# Mutating a minibinder against a PTS IIA subunit

Target sequence: MNIHENAFSIILHSGNARSKTMQALQSAREQQFSEADNLLEEAEKEINVAHKVQTEMIQSNARGEEINLSILLIHAQDHLMTAMLAIDLAKEILLLHKDKVQK

Starting binder, 89 residues: DDEEEEAEELLDAFLAVIERMLDEVFEEDEDPETREAKLRKEARSALASFREYISDFGDSDEARRLFRRAERAASEFLEKAIKKAREKQ

Computed backbone of the complex, before any changes:
């Protein structure tokens, strides 16, 4: 596997996750809660793809295989972590929107 | 020389990832108009992500030329995917 492929894959899927998360919040503001739930599910699928890449790298290292570290890979991890946090916060924000309507 | 080799590795990584992503969109059970819109959206997303990937740690004239190469490659992939999607219908 190309050493840049891991980093780019993480950045791409993390970016997709953030984009879907923001769309979910937009849908929630418009009270389209089923769509918001679907978009968050899609965002989690994107995170799972990015996280699988990270997991495979950790398992390769545990087997004694060298992994190629780069500043770009480290930067890609920042994108993954921020996307995961955005999803967690968006879930809470979605609950607040649902509570306001369903009183 | 080393810079040219790195640029080819970066472009190869972009092409491998975008091809897998577009193939997954193509396999979704959607109507043709929805599938075409998703293909265009995902290609745009991949280019935006690639621009970010190459610019944060290597912003230069070479990075700009690499992005233009990625743009052309993505456009070609997208056109092929859309043509294939239309032929399935």
């Amino acid at each position: 596997m190309n050493i840049h492929e891991n980093a780019f894959s993480i950045i791409l899927h993390s970016g997709n996750a953030r984009s879907k998360t923001m769309q979910a919040l937009q849908s929630a503001r418009e009270q389209q809660f089923s769509e918001a739930d679907n978009l968050l599910e899609e965002a989690e699928k994107e995170i799972n793809v990015a996280h699988k890449v990270q997991t495979e790298m950790i398992q390769s290292n545990a087997r004694g295989e060298e992994i190629n570290l780069s500043i770009l890979l480290i930067h890609a991890q920042d994108h993954l972590m921020t996307a995961m946090l955005a999803i967690d916060l968006a879930k809470e924000i979605l609950l607040l929107h649902k509570d306001k309507v369903q009183k | 020389d080393d810079e040219e080799e790195e640029a080819e590795e970066l472009l190869d990584a972009f092409l491998a990832v975008i091809e897998r992503m577009l193939d997954e969109v193509f396999e979704e059970d959607e109507d043709p108009e929805t599938r075409e819109a998703k293909l265009r959206k995902e290609a745009r997303s991949a280019l935006a992500s690639f621009r970010e990937y190459i610019s944060d740690f290597g912003d230069s004239d070479e990075a700009r030329r690499l992005f233009r190469r990625a743009e052309r490659a993505a456009s070609e992939f997208l056109e092929k995917a859309i043509k294939k999607a239309r032929e399935k219908q």

The target was the PTS lactose/cellobiose transporter subunit IIA from Bacillota. The binder's first two helices lay against a mostly helical site, including target F8, L12 and L72 and the more polar H4, E5, N16 and H75. All structures and binding outcomes here were predicted, and none was measured.

Each mutant was compared with its parent, the best design up to that point. Mutations are always in the binder, and target residues are labelled as such.

## 1. E6I/L10Y/K41R/F57A

E6 hydrogen-bonded to target H4, and L10 leaned on the same histidine. K41 grazed target Q23, and F57 covered target L72. On a quick pass, the set seemed to hurt predicted binding badly. No reliable pose emerged. Losing a hydrogen-bonding group and an aromatic ring could both have mattered, but neither change was isolated.

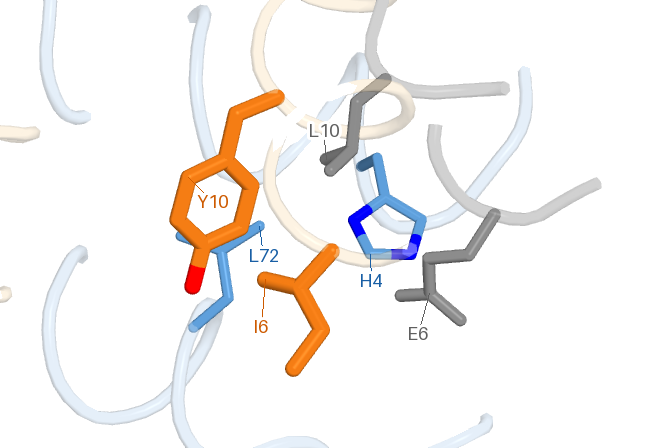
L10Y and E6I near target H4 and L72, with old side chains gray, new ones orange and target residues blue. Throughout, dashed lines are the polar contacts of just the one model drawn; the text counts only contacts that most of the models share.

## 2. E52T

E52, in helix 2, only brushed target H79. Relative to the parent, E52T made a poorer predicted binder, with no dependable pose. So faint a contact hardly explained that, though threonine's branched side chain may have suited the helix less well.

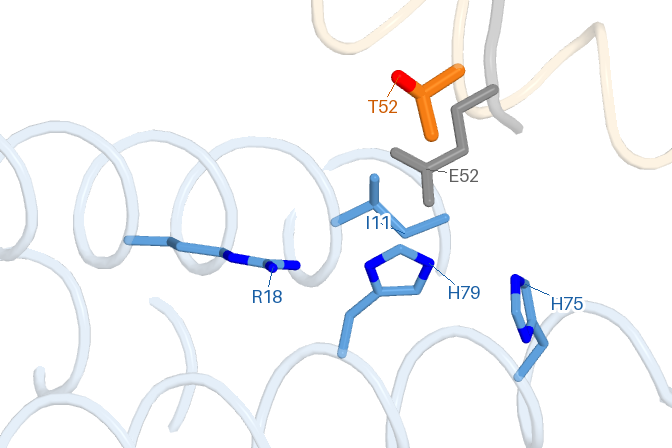
E52T with target I11, R18, H75 and H79.

## 3. F14L/F50K/E52M/F57L

F14 and F50 both rested on target F8, F57 sat on target L72, and E52 skimmed target H79. With these mutations, binding was expected to fall far below the parent's. The complex could not be placed confidently. Stripping out aromatic rings while putting a charge beside target F8 probably disrupted the hydrophobic interface.

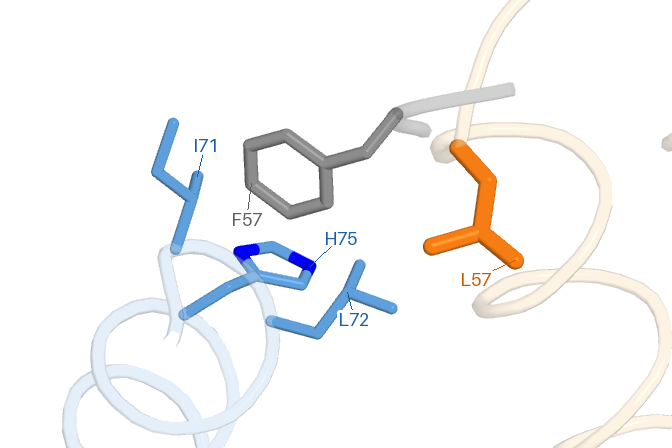
F57L, laid onto the parent's pose, with target I71, L72 and H75.

## 4. D56L

D56, in helix 2, hydrogen-bonded to target H75. Predicted affinity improved with D56L, which became the parent. Leucine packed against the same histidine. A histidine ring offers a flat face as well as polar edges, and covering it may have been worth more than a hydrogen bond that required partly dehydrating an aspartate.

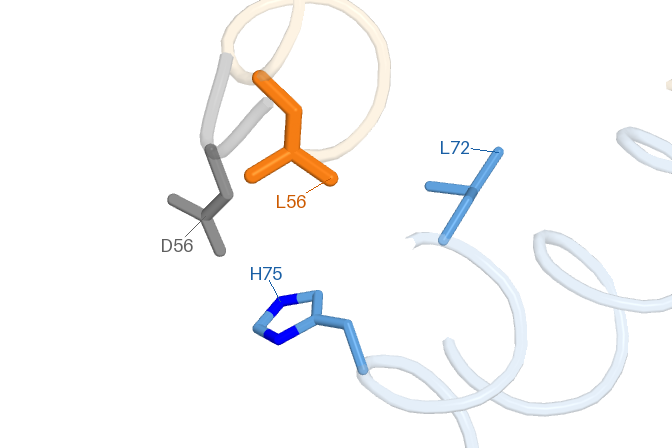
D56L beside target L72 and H75.

## 5. L10D/F14D/E24R/S49E

L10 touched target H4, F14 target F8, and S49 target L12, while loop residue E24 barely reached target V49. Modelled with the target, this mutant was seemingly a much weaker binder, and its placement was uncertain. I suspect the aspartates, since burying charges on a greasy face is costly, but the mutations were not separated.

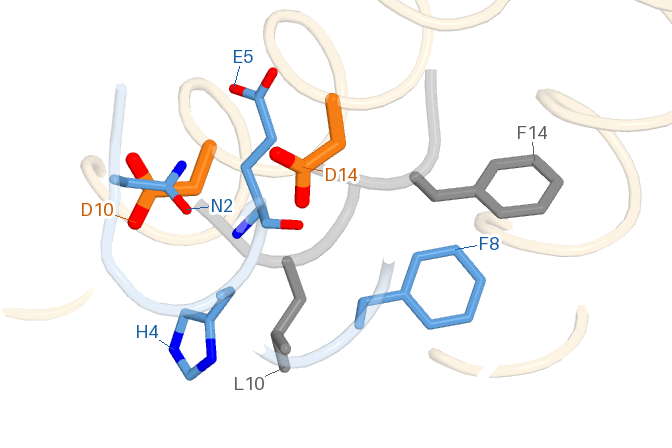
F14D and L10D, laid onto the parent's pose, with target N2, H4, E5 and F8.

## 6. F50G

F50 reached from helix 2 to target F8. Predicted affinity for F50G was severely compromised, and no credible pose remained. This single mutation showed how much the position mattered. Glycine probably left a cavity against the target's ring and loosened the helix as well.

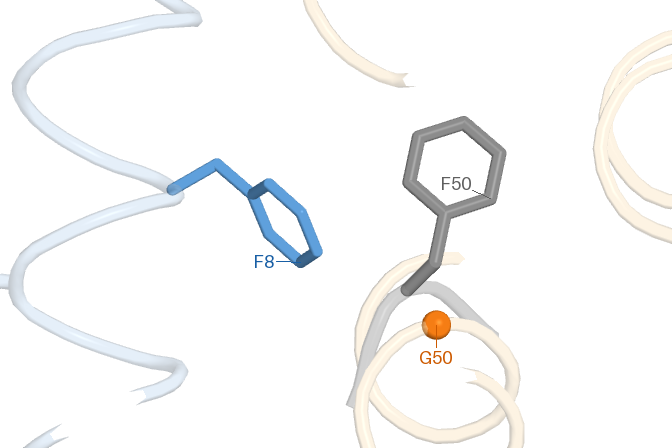
F50G, laid onto the parent's pose, with target F8.

## 7. E9D/A13G/K41E/F50K

E9 made a backbone hydrogen bond with target N2, and A13 nestled against target H4 and E5. K41 grazed target Q23, and F50 met target F8. At first look, the combination seemed very harmful to predicted binding. It gave no trustworthy pose. Given mutant 6, losing F50 was a plausible cause, and glycine in helix 1 may have added to it.

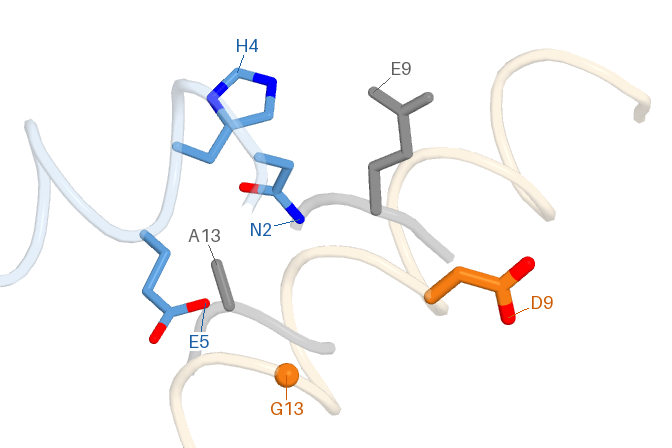
A13G and E9D, laid onto the parent's pose, with target N2, H4 and E5.

## 8. V25K/E42S/S45N/S49E

Loop residue V25 had no lasting target contact. In helix 2, binder E42 sat near the like-charged target E46, S45 hydrogen-bonded to target N16, and S49 touched target L12. Relative to the parent, the set made a better predicted binder and was carried forward.

The pose shifted. E49 lay along target I11 and L12, formed a salt bridge with target R18 and hydrogen-bonded to target H79. S42 bonded to target N16 and N45 to target S19, while K25 stayed free. A13 gained target F8, and F14 and V17 gained target L12. The hydrogen bonds from E6 and Y53 to target H4, and from E9 to target N2, disappeared.

Relieving repulsion and adding a salt bridge could both have helped, though neither was isolated. S49E had also been in mutant 5, a reminder that a set's outcome need not describe each member.

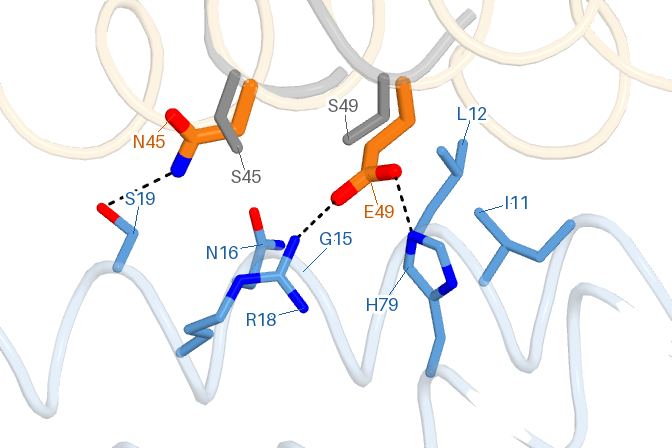
S49E and S45N, with the old binder laid onto the new pose, near target I11, L12, G15, N16, R18, S19 and H79.

## 9. E24Q

E24 now brushed target H13 from its loop. With E24Q, binding was expected to stay about level, so the parent was kept. Glutamine made no persistent contact, suggesting that the charge here contributed little.

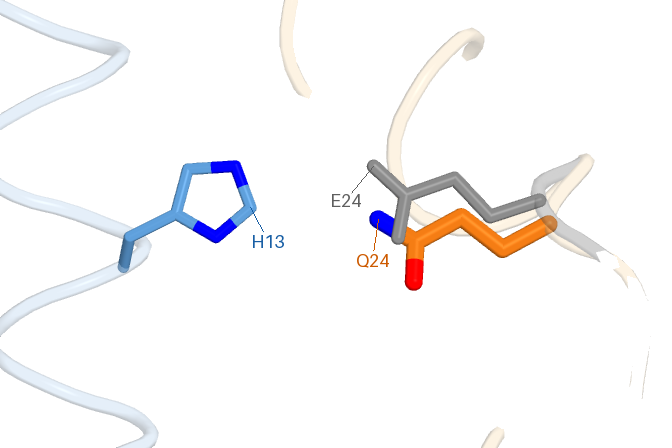
E24Q near target H13.

## 10. V17I/I18W/E24V/K41L

V17 fitted among target E5, F8, S9 and L12. I18 had only glancing contact with target L12, E24 with target H13, and K41 with target S19 and Q23. Predicted affinity was greatly diminished versus the parent.

I17 kept the same partners, W18 and L41 remained marginal, and V24 made no steady contact. Binder E6 regained its bond to target H4, and E52 and L56 settled on target H75. However, A13 lost target F8, and binder K38 lost a salt bridge to target E42. Extra bulk may have disturbed the helices, but the contacts did not explain so large a drop.

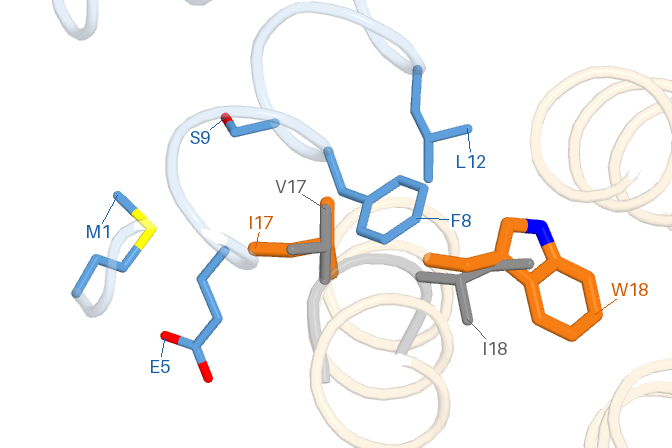
V17I and I18W with target M1, E5, F8, S9 and L12.

## 11. E9V/A13N/F14K/Y53L

E9 skimmed target H4, A13 touched target H4, E5 and F8, and F14 covered target F8 and L12. Y53 lay against target I71, L72 and H75 and hydrogen-bonded to that leucine's backbone. In the modelled complex, the mutant was seemingly a far weaker binder. It had no convincing pose, perhaps because both hydrophobic patches lost an aromatic partner at once.

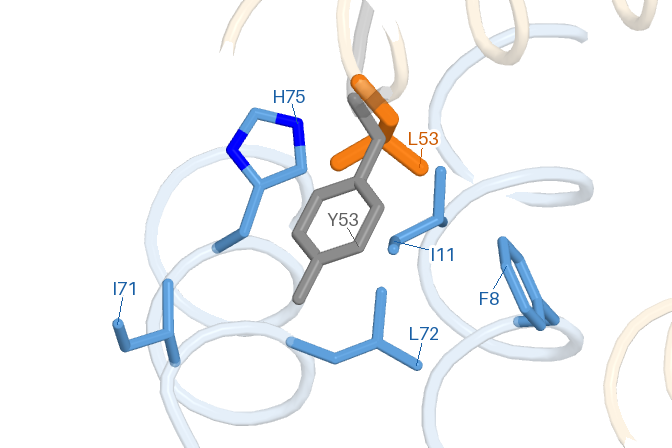
Y53L, laid onto the parent's pose, with target F8, I11, I71, L72 and H75.

## 12. K41I/S42Y/Y53F/L56I

K41 grazed target S19 and Q23, and S42 bonded to target N16. Y53 occupied the patch around target L72, while L56 by now only brushed target H75. Predicted affinity was essentially unaltered, and the parent stayed.

F53 kept the ring's packing without the hydrogen bond, and I56 pressed on target H75. Y42 lay against target N16 and K20, bonding to the latter, while I41 lost contact. A salt bridge from K25 to target E46 appeared as the one from K38 to target E42 vanished. Y53's hydroxyl looked dispensable, although other gains could have masked its loss.

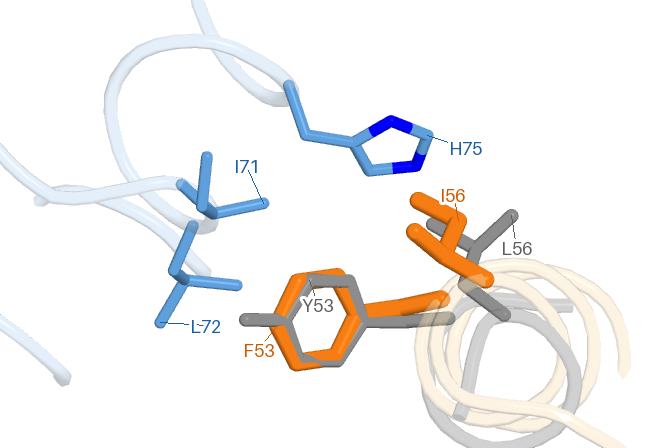
Y53F and L56I with target I71, L72 and H75.

## 13. L10F/E24G/E49D/L56V

L10 rested on target H4, E24 skimmed target H13, and L56 skimmed target H75. E49 spanned target I11 and L12 to reach target R18 and H79. On a quick pass, these changes seemed to hurt predicted binding severely, leaving the pose unresolved. Aspartate kept the charge but may have been too short for glutamate's job, though the other mutations could also have been responsible.

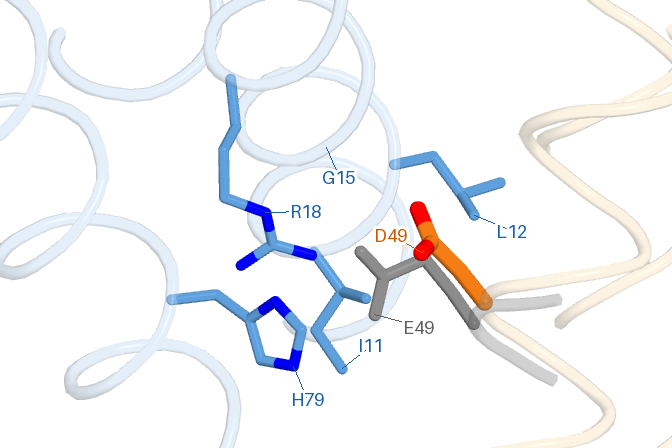
E49D with target I11, L12, G15, R18 and H79.

## 14. I18V/K41Q/K80R/K83E

I18 lightly touched target L12, and K41 target S19 and Q23. K80 and K83, in helix 3, had no regular target partners. Relative to the parent, this mutant was a better predicted binder and replaced it.

V18 and Q41 kept the same faint contacts, and R80 and E83 stayed off the target. The interface did not explain the gain, which may have come from the binder's own packing or charge balance.

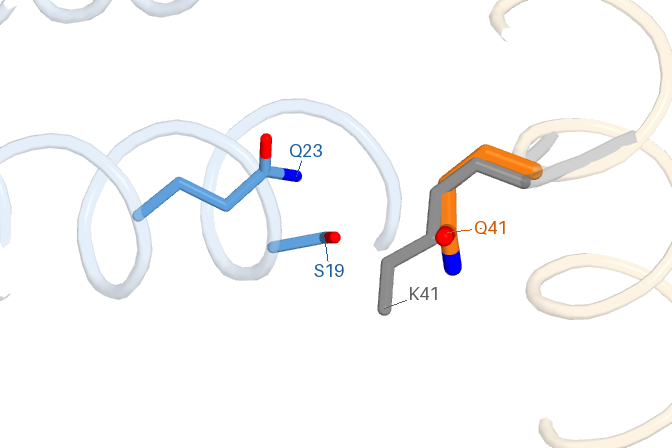
K41Q near target S19 and Q23.

## 15. D23N

D23, in helix 1, made no consistent target contact. With D23N, binding was expected to remain about the same, and the parent was retained. N23 also stayed clear of the target. Binder E6 picked up a hydrogen bond to target H4, without evident benefit.

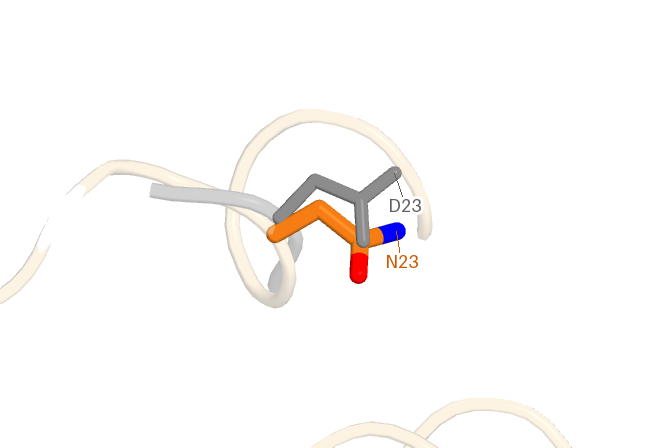
D23N, with no target residue close enough to draw.

## 16. L10M/A13K/M21F/E52Y

L10 now touched target F8, A13 target H4 and E5, and M21 target L12 and H13. E52 hydrogen-bonded to target H79. Predicted affinity was sharply diminished versus the parent.

M10 added target H4, K13 added target N2 and F8, and F21 added target N16. Y52 traded the hydrogen bond for packing on target H75, and K25 paired with target E46. Meanwhile, Y53 moved toward target F8, losing target I71 and H75 and its bond to the target L72 backbone. The larger side chains may have pushed that ring out of place.

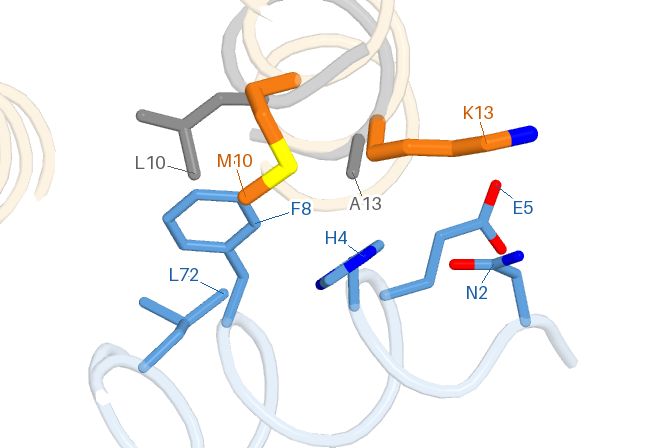
A13K and L10M with target N2, H4, E5, F8 and L72.

## 17. A13N

A13 sat close against target H4 and E5. Modelled in the complex, A13N was seemingly a weaker binder and was dropped. Yet asparagine hydrogen-bonded to target N2 and H4 and packed against target H4, E5 and F8. Those bonds may not have repaid the cost of fitting a larger polar group into a snug spot.

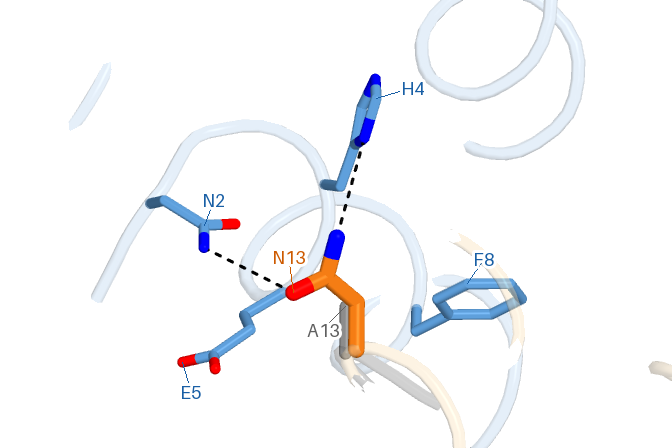
A13N with target N2, H4, E5 and F8.

## What the target wants

The best design was mutant 14, combining D56L, V25K/E42S/S45N/S49E and I18V/K41Q/K80R/K83E. It had a confidently modelled interface and was predicted to bind far better than the starting design.

Final binder: DDEEEEAEELLDAFLAVVERMLDEKFEEDEDPETREAKLRQSARNALAEFREYISLFGDSDEARRLFRRAERAASEFLERAIEKAREKQ

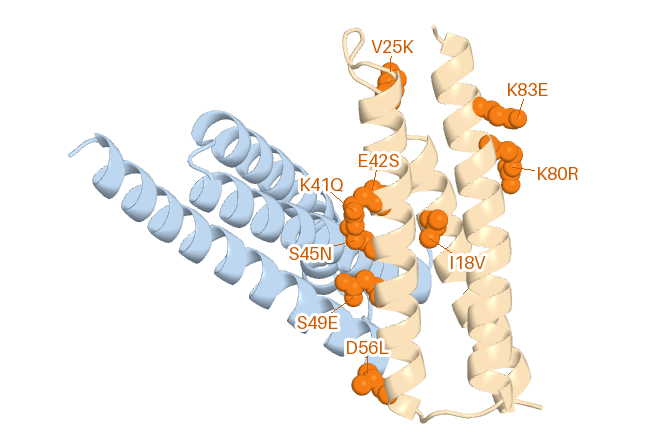
The final complex, with the target pale blue, the binder pale orange and side chains that differ from the start as orange spheres.

The predictions favored a hydrophobic center over target F8 and L12, supplied by binder L10, F14, V17, M21, A46 and F50. F50 had the most direct support. They also favored a small alanine at binder position 13, an aromatic ring at 53 against target I71, L72 and H75, and leucine over aspartate at 56.

Around that center, the favored design placed polar side chains opposite complementary partners. Binder R20 paired with target E5, K38 with target E42, and N45 with target N16. Binder E49 reached target R18 and, along with E52, target H79. Most of these pairings were never tested alone.

The predictions argued against glycine at binder position 50, threonine at 52 and asparagine at 13. More tentatively, since the evidence came from combined mutations, they disfavored charges in the hydrophobic center, a shorter acid at 49, an acid at 42 facing target E46, and bulk added to the interface face of helix 1.